Student: An aspartate sits in a loop of our target, the bacterial enamine deaminase RidA. How does the nanobody meet it?

The target sequence: MISTEKVAATDGTWAQVTRKGNLIFISGQVALDKAGNLVGQGDFEAQARQCLDNLVDVLKAAGGSLKDLMMITVFVKDMAQRPIFARVRDGYFRANPPASTIVEIKRLFMDEVLLEVNGIAVLD

The starting nanobody: EVQLVESGGGLVQAGGSLRLFCAASGFTVSDYYIAWLRQAPGKRREWVALIKTSGSTKYADSVKDRFTISRDNAKNTVSLQMNSLKPEDTAIYFCARSEGGLLPLWGQGTQVTVSS

Co-folded model of the target and the binder:
Amino acid sequence: MISTEKVAATDGTWAQVTRKGNLIFISGQVALDKAGNLVGQGDFEAQARQCLDNLVDVLKAAGGSLKDLMMITVFVKDMAQRPIFARVRDGYFRANPPASTIVEIKRLFMDEVLLEVNGIAVLD
Amino acid sequence: EVQLVESGGGLVQAGGSLRLFCAASGFTVSDYYIAWLRQAPGKRREWVALIKTSGSTKYADSVKDRFTISRDNAKNTVSLQMNSLKPEDTAIYFCARSEGGLLPLWGQGTQVTVSS
């Protein structure tokens, strides 16, 4: 099981990230820090940055980096926040933007979480 | 108030055994999934074992058949029996309470050192 102390720990019933060969599968990242505390309550931009930082950290643990990320799916509670996500995302994916889907959803695993991002990476 | 306290760590020769204990206060251990994790110096934190509310258990491949997690409801503790210890088992061992697949409550840890 791939793990890193830089993101919230799991109880072993699921994984933050898995790898098979050159394929990396990334569980939905939310704005929790390594201690499991919410970062950026009420602050979509801060939460988006934390989500993407967590995604970077789990990619690194699996032997990858952002250049390897081929696809993301973004779940937001409020689609009005899409322009903010786009601006934050552009700061992370400068050279190699991934394929991207963004959808509005009714609820994430806790009410204070404003977005979630999963992804698929492919190593060379 | 609500806490976990690990004990039973120490120095042991390779091939030996140790039993770790995780004492819970402020909640009933049988109402939650309880996990053991470990972290060696310079290494990533590693999930080790889980006991579910039903009493069923899961283990990391690296410790399967050598380690046994168990629960004592009368004492409100979870224990980790570690047999056939290897130098690579050297780490600080933590117990943690699961909530929704995450681990918000941790003990302070207990050091296990396995000498060759």
């Amino acid at each position: 099981m791939i793990s890193t102390e830089k993101v919230a720990a799991t109880d072993g019933t699921w994984a933050q990230v898995t790898r098979k060969g050159n394929l990396i599968f990334i569980s939905g990242q939310v704005a929790l820090d390594k201690a499991g505390n919410l970062v950026g309550q009420g602050d979509f931009e801060a939460q988006a940055r934390q989500c993407l930082d967590n995604l970077v950290d789990v990619l690194k643990a699996a032997g990858g980096s952002l250049k390897d990320l081929m696809m993301i799916t973004v779940f937001v509670k409020d689609m009005a926040q899409r322009p903010i996500f786009a601006r934050v995302r552009d700061g992370y994916f400068r050279a190699n933007p991934p394929a991207s889907t963004i959808v509005e959803i009714k609820r994430l695993f806790m009410d204070e979480v404003l977005l979630e991002v999963n992804g698929i990476a492919v190593l060379d | 108030e609500v806490q976990l306290v690990e004990s039973g760590g120490g120095l042991v020769q390779a091939g030996g055994s140790l039993r770790l204990f995780c004492a819970a206060s402020g909640f009933t251990v049988s109402d939650y999934y309880i996990a053991w994790l470990r972290q060696a110096p310079g290494k990533r934190r590693e999930w080790v074992a889980l006991i579910k509310t039903s009493g069923s258990t899961k283990y990391a491949d690296s410790v399967k058949d050598r380690f046994t997690i168990s629960r004592d409801n009368a004492k409100n503790t979870v224990s980790l029996q570690m047999n056939s210890l290897k130098p690579e088992d050297t780490a600080i061992y933590f117990c943690a309470r699961s909530e929704g697949g995450l681990l918000p409550l941790w003990g302070q840890g207990t050091q296990v050192t396995v000498s060759s």

Tutor: That is D11, numbering each chain sequentially. Binder W47, S98, G101 and L103 surround it, while binder L102 lies against target W14 and F109. All structures here are modeled, and the effects on binding are estimates, untested by experiment.

Student: What do Y33W, S98P and L103R do to the nanobody?

Tutor: Predicted affinity falls sharply. Originally, Y33 in CDR1 touches target T13, while in CDR3, S98 hydrogen-bonds to target D11 and L103 rests against target T10 and D11. The mutant has no reliable pose, so its contacts are unknown.

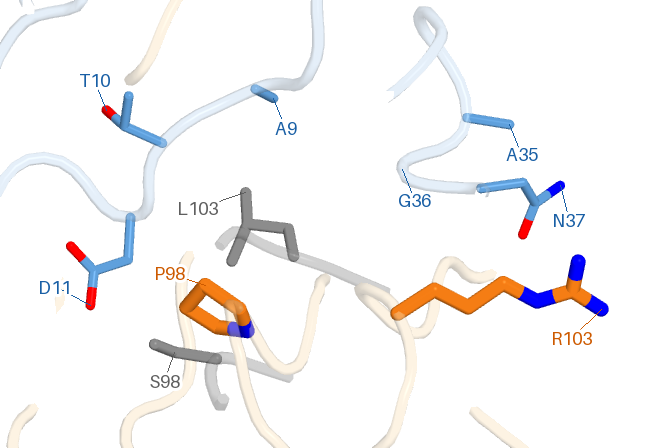
L103R and S98P are overlaid on the parent pose near target A9, T10 and D11, with old side chains gray, new ones orange and target residues blue. Here and below, any dashes link polar atoms that lie close in one sampled model; the discussion ignores those that don't recur across predictions.

Student: And L50F, K58F and S98L?

Tutor: This mutant ranks far lower and cannot be placed with confidence. In the parent's CDR2, L50 grazes target D11 and T13, and K58 hydrogen-bonds to the target G12 backbone. Nonpolar replacements at 58 and 98 cannot make side-chain hydrogen bonds, which may contribute.

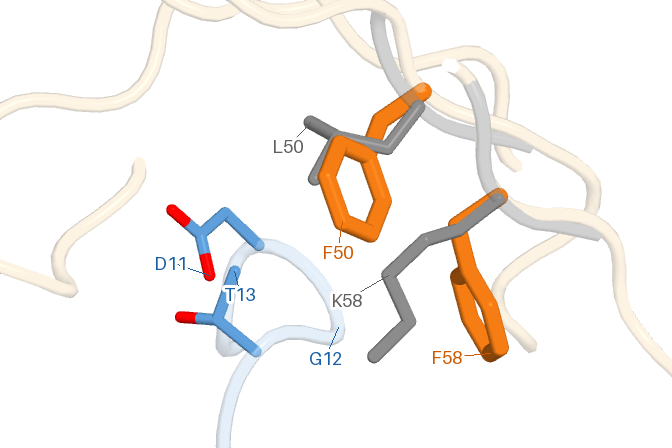
L50F and K58F are overlaid on the parent pose beside target D11, G12 and T13.

Student: What about L50N with G101Y?

Tutor: It greatly underperforms in silico, with no dependable pose. The parent's G101 backbone hydrogen-bonds to target D11 and W14. A ring might crowd that close approach, though L50N could also matter.

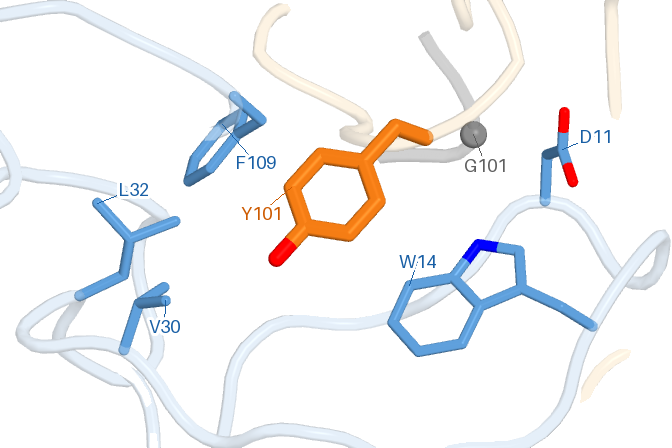
G101Y is overlaid on the parent pose near target D11, W14 and F109.

Student: How do Y33G, A35R and L50N fare?

Tutor: Predicted affinity decreases steeply, and the pose is uncertain. Glycine removes the ring touching target T13, and arginine may not fit where CDR1's small A35 skims target D11.

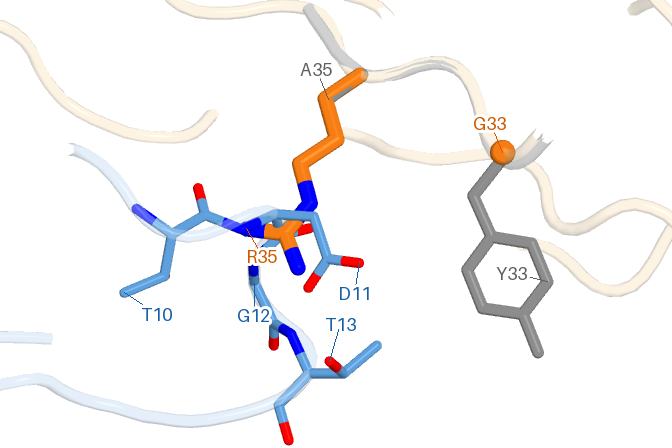
Y33G and A35R are overlaid on the parent pose along target T10 to T13.

Student: And Y33Q with G101H?

Tutor: The pair is predicted to weaken binding greatly. It replaces both the ring against target T13 and the glycine bonded to target D11 and W14. Without a trustworthy pose, the cause stays open.

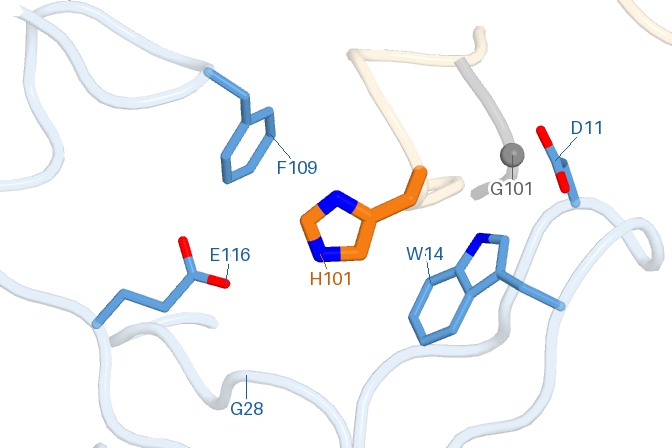
G101H appears near target D11, W14 and F109.

Student: What happens with K58S, S98R and G101F?

Tutor: The mutant ranks much lower, and its placement is unresolved. All three original residues hydrogen-bond to the target's aspartate loop, so shortening one and enlarging the others plausibly disrupts that network.

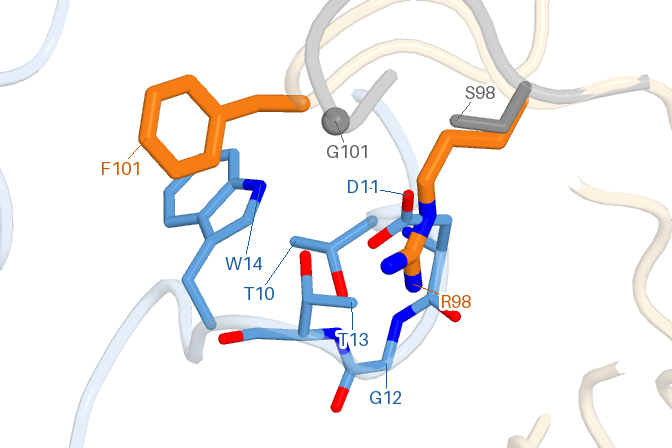
G101F and S98R are overlaid on the parent pose along target T10 to W14.

Student: How about L50I, L102F and P104T?

Tutor: Predicted affinity rises, and this becomes the parent sequence. F102 keeps leucine's contacts with target W14 and F109 and adds target A8, V30 and L32, suggesting that the ring fills this hydrophobic patch better. I50 settles against target D11 and T13, and T104 reaches target G36, where proline had no steady partner. Binder L103 also gains a backbone hydrogen bond to target A9, while framework R44 and R45 rearrange their contacts around target E5. No single mutation can take the credit.

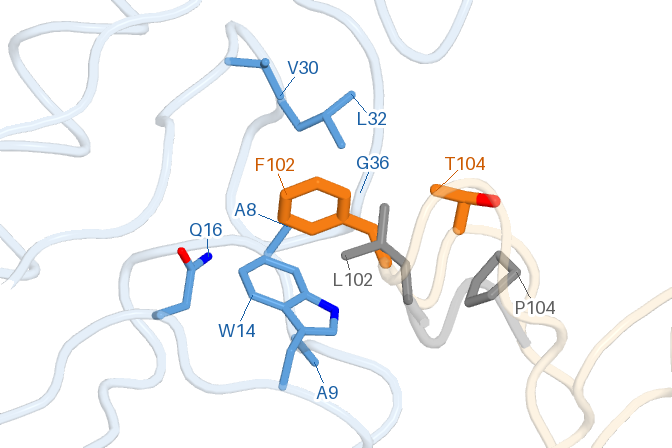
L102F and P104T appear with target A8, W14, V30, L32 and G36.

Student: What do S98G and F102Y do?

Tutor: They underperform badly in silico, leaving no credible pose. Glycine lacks the hydroxyl that bonds to target D11, while tyrosine adds one to a ring facing the hydrophobic patch. Either could be costly.

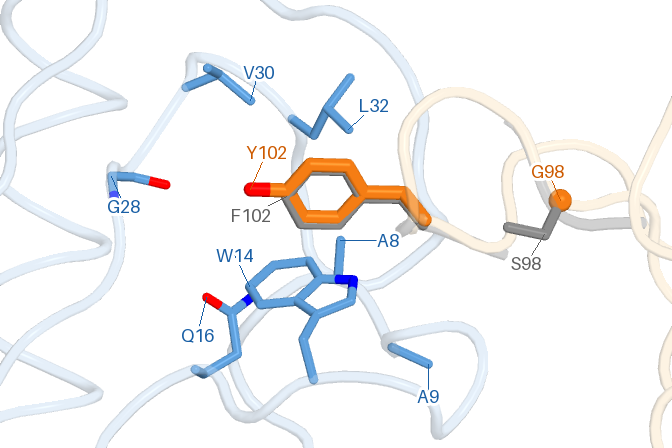
F102Y and S98G are shown with target W14, V30 and L32.

Student: And E99N with F102L?

Tutor: Predicted affinity falls a long way, and no clear pose emerges. Binder E99 and F102 both lean on target F109 in the parent, so smaller side chains may cover that area less well.

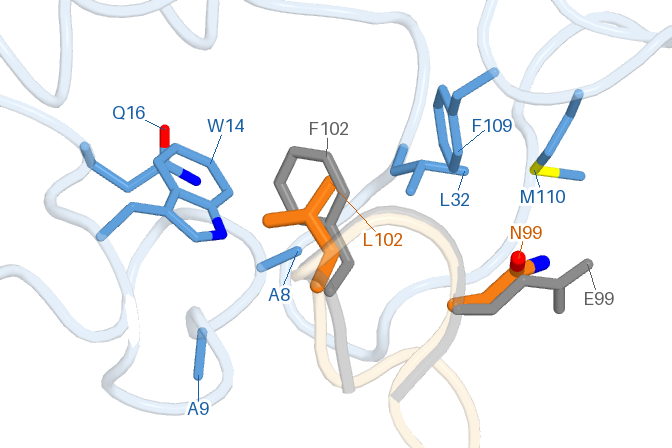
F102L and E99N appear with target W14, L32, F109 and M110.

Student: What about E99Q alone?

Tutor: It outperforms the parent sequence in silico and is carried forward. Both side chains rest against target F109, so contacts don't explain the gain. Removing the negative charge while keeping the length may help.

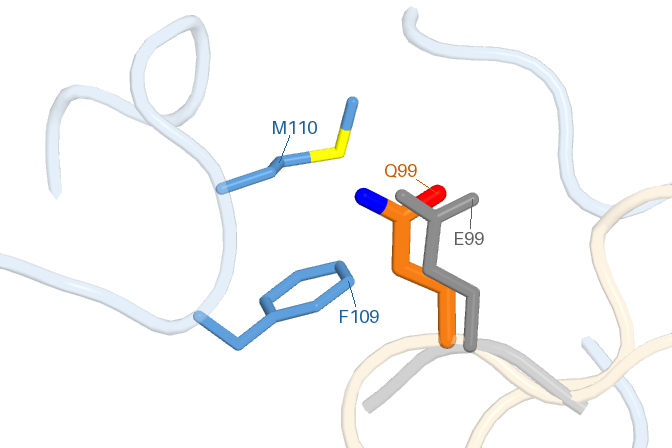
E99Q is shown beside target F109 and M110.

Student: How do Y33P and I50L fare?

Tutor: Predicted affinity increases, giving a new parent sequence. P33 gives up tyrosine's contact with target T13 and only brushes target D11. Position 50, leucine again, keeps target D11 but loses T13. These reduced contacts offer no obvious explanation.

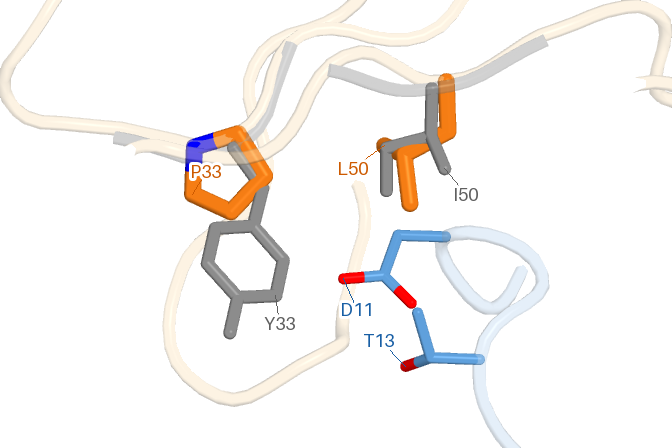
I50L and Y33P appear beside target D11 and T13.

Student: And P33E with L50M?

Tutor: This mutant ranks far lower. E33 puts a negative charge near target D11, suggesting repulsion, while M50 touches that aspartate as leucine does. Binder R45 and K58 lose their hydrogen bonds to target E5 and G12, and binder S98 loses its packing against the aspartate.

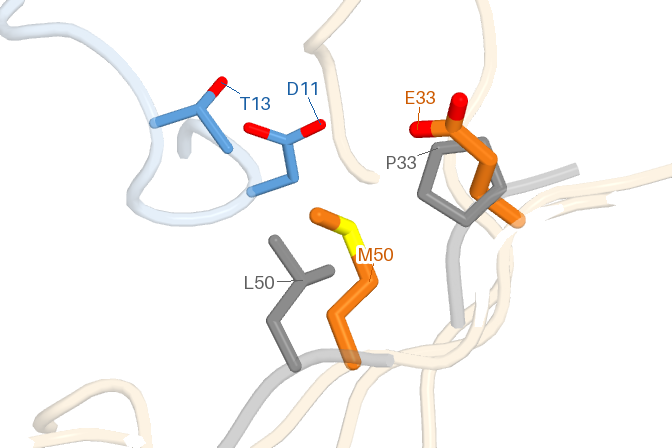
L50M and P33E are shown near target D11 and T13.

Student: What does L103M do?

Tutor: It is predicted to weaken binding greatly. Methionine keeps leucine's backbone bond to target A9 and its contacts along A9 to D11, but binder W47 and L50 no longer pack against target D11. Leucine's branched shape may help seat the target loop against those neighbors.

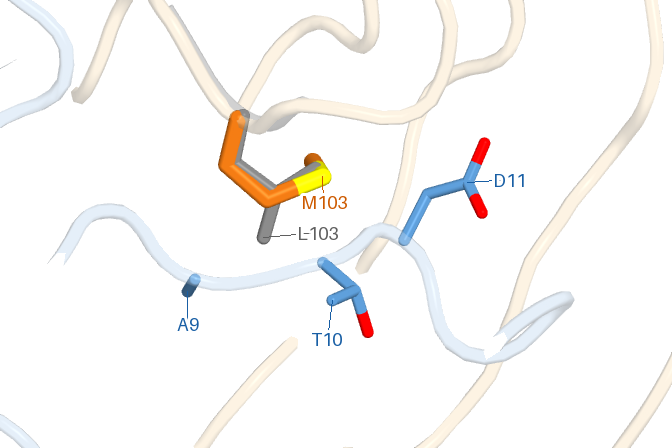
L103M appears alongside target A9, T10 and D11.

Student: And G101S?

Tutor: Predicted affinity decreases sharply. Serine retains the backbone bonds to target D11 and W14, adds a hydrogen bond to target T13 and presses against target W14. The contacts don't account for the loss; perhaps this backbone shape suits glycine better.

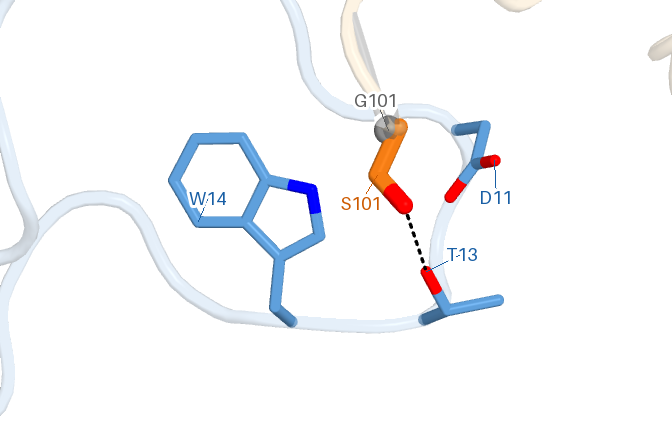
G101S is shown among target D11, T13 and W14.

Student: What if P33M accompanies G101S?

Tutor: The mutant ranks far below the parent sequence, with no reliable placement. Methionine adds length where proline grazes target D11, but G101S is already costly alone, so methionine's share is unclear.

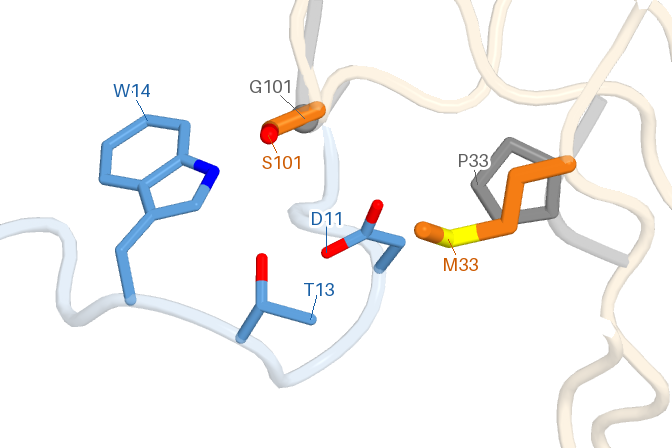
G101S and P33M appear with target D11, T13 and W14.

Student: How about S98T?

Tutor: Predicted affinity falls steeply. Threonine still touches target D11 but loses serine's hydrogen bond to it, and binder K58 loses its bond to target G12. The extra methyl group probably keeps the hydroxyl from lining up.

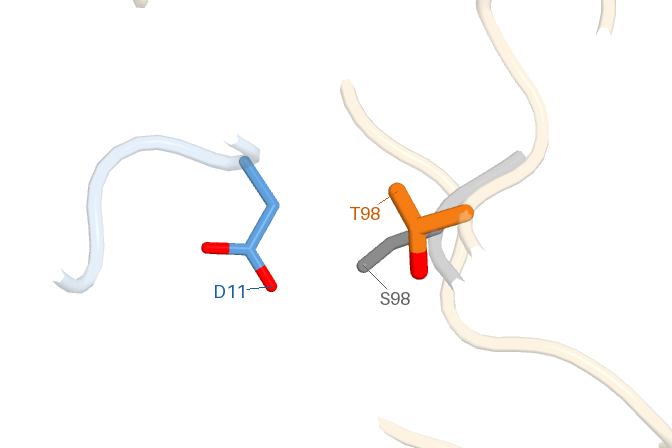
S98T is shown next to target D11.

Student: And T104V?

Tutor: It underperforms in silico. In the current parent, T104 lightly touches target L32, A35, G36 and N37, and valine keeps all but N37. The shapes are similar, so a hydroxyl seems to suit this edge of the site better than a methyl.

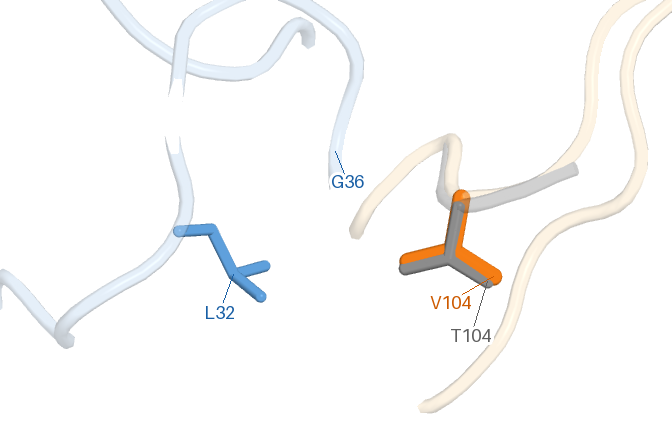
T104V appears near target L32 and G36.

Student: What do G101H and F102L do together?

Tutor: They rank much lower. H101 keeps the backbone bonds, adds hydrogen bonds to target D11 and T13, and lies against target D11 and W14. L102 trades target V30 for A8. Losing glycine's flexibility, the phenyl ring or both may outweigh the added contacts.

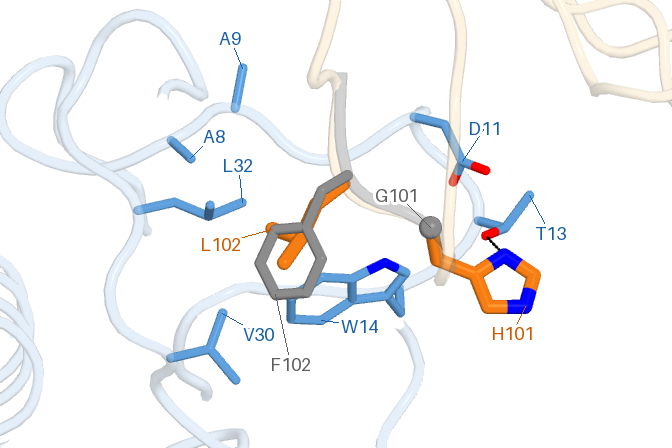
F102L and G101H are shown with target A8, D11, T13, W14 and V30.

Student: Which design ranks highest overall?

Tutor: The one carrying Y33P, E99Q, L102F and P104T. It ranks far above the start and has a confidently predicted interface.

Its sequence: EVQLVESGGGLVQAGGSLRLFCAASGFTVSDYPIAWLRQAPGKRREWVALIKTSGSTKYADSVKDRFTISRDNAKNTVSLQMNSLKPEDTAIYFCARSQGGFLTLWGQGTQVTVSS

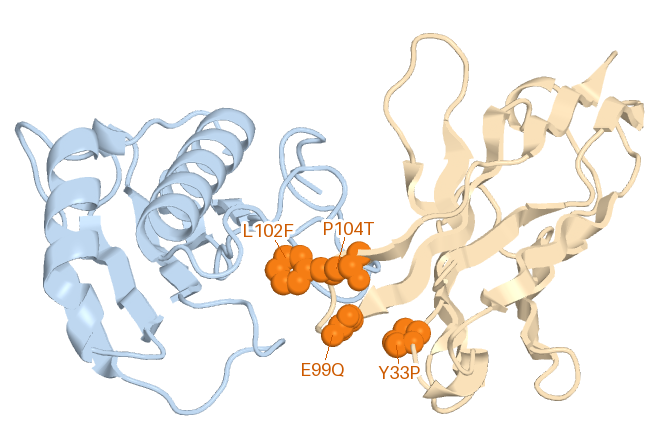
The whole final complex shows the target in pale blue, the binder in pale orange and side chains that differ from the start as orange spheres.

Student: So what does this target want from a binder?

Tutor: The predictions favor a close fit around target D11, with serine at binder 98 to hydrogen-bond to it, glycine at 101 for a backbone approach, and leucine at 103 along the loop. Even conservative single mutations at these positions sharply lower predicted affinity. Binder W47, L50 and K58 hold the same loop, with R44, R45 and W106 adding contacts nearby.

They also favor phenylalanine at binder 102 against target W14, V30, L32 and F109, neutral glutamine at 99 and polar threonine at 104. The support for F102, as for P33, comes only from combined mutations. The models argue against a negative charge near target D11, against added bulk at binder 98 or 101, and against assuming that more contacts make a better design.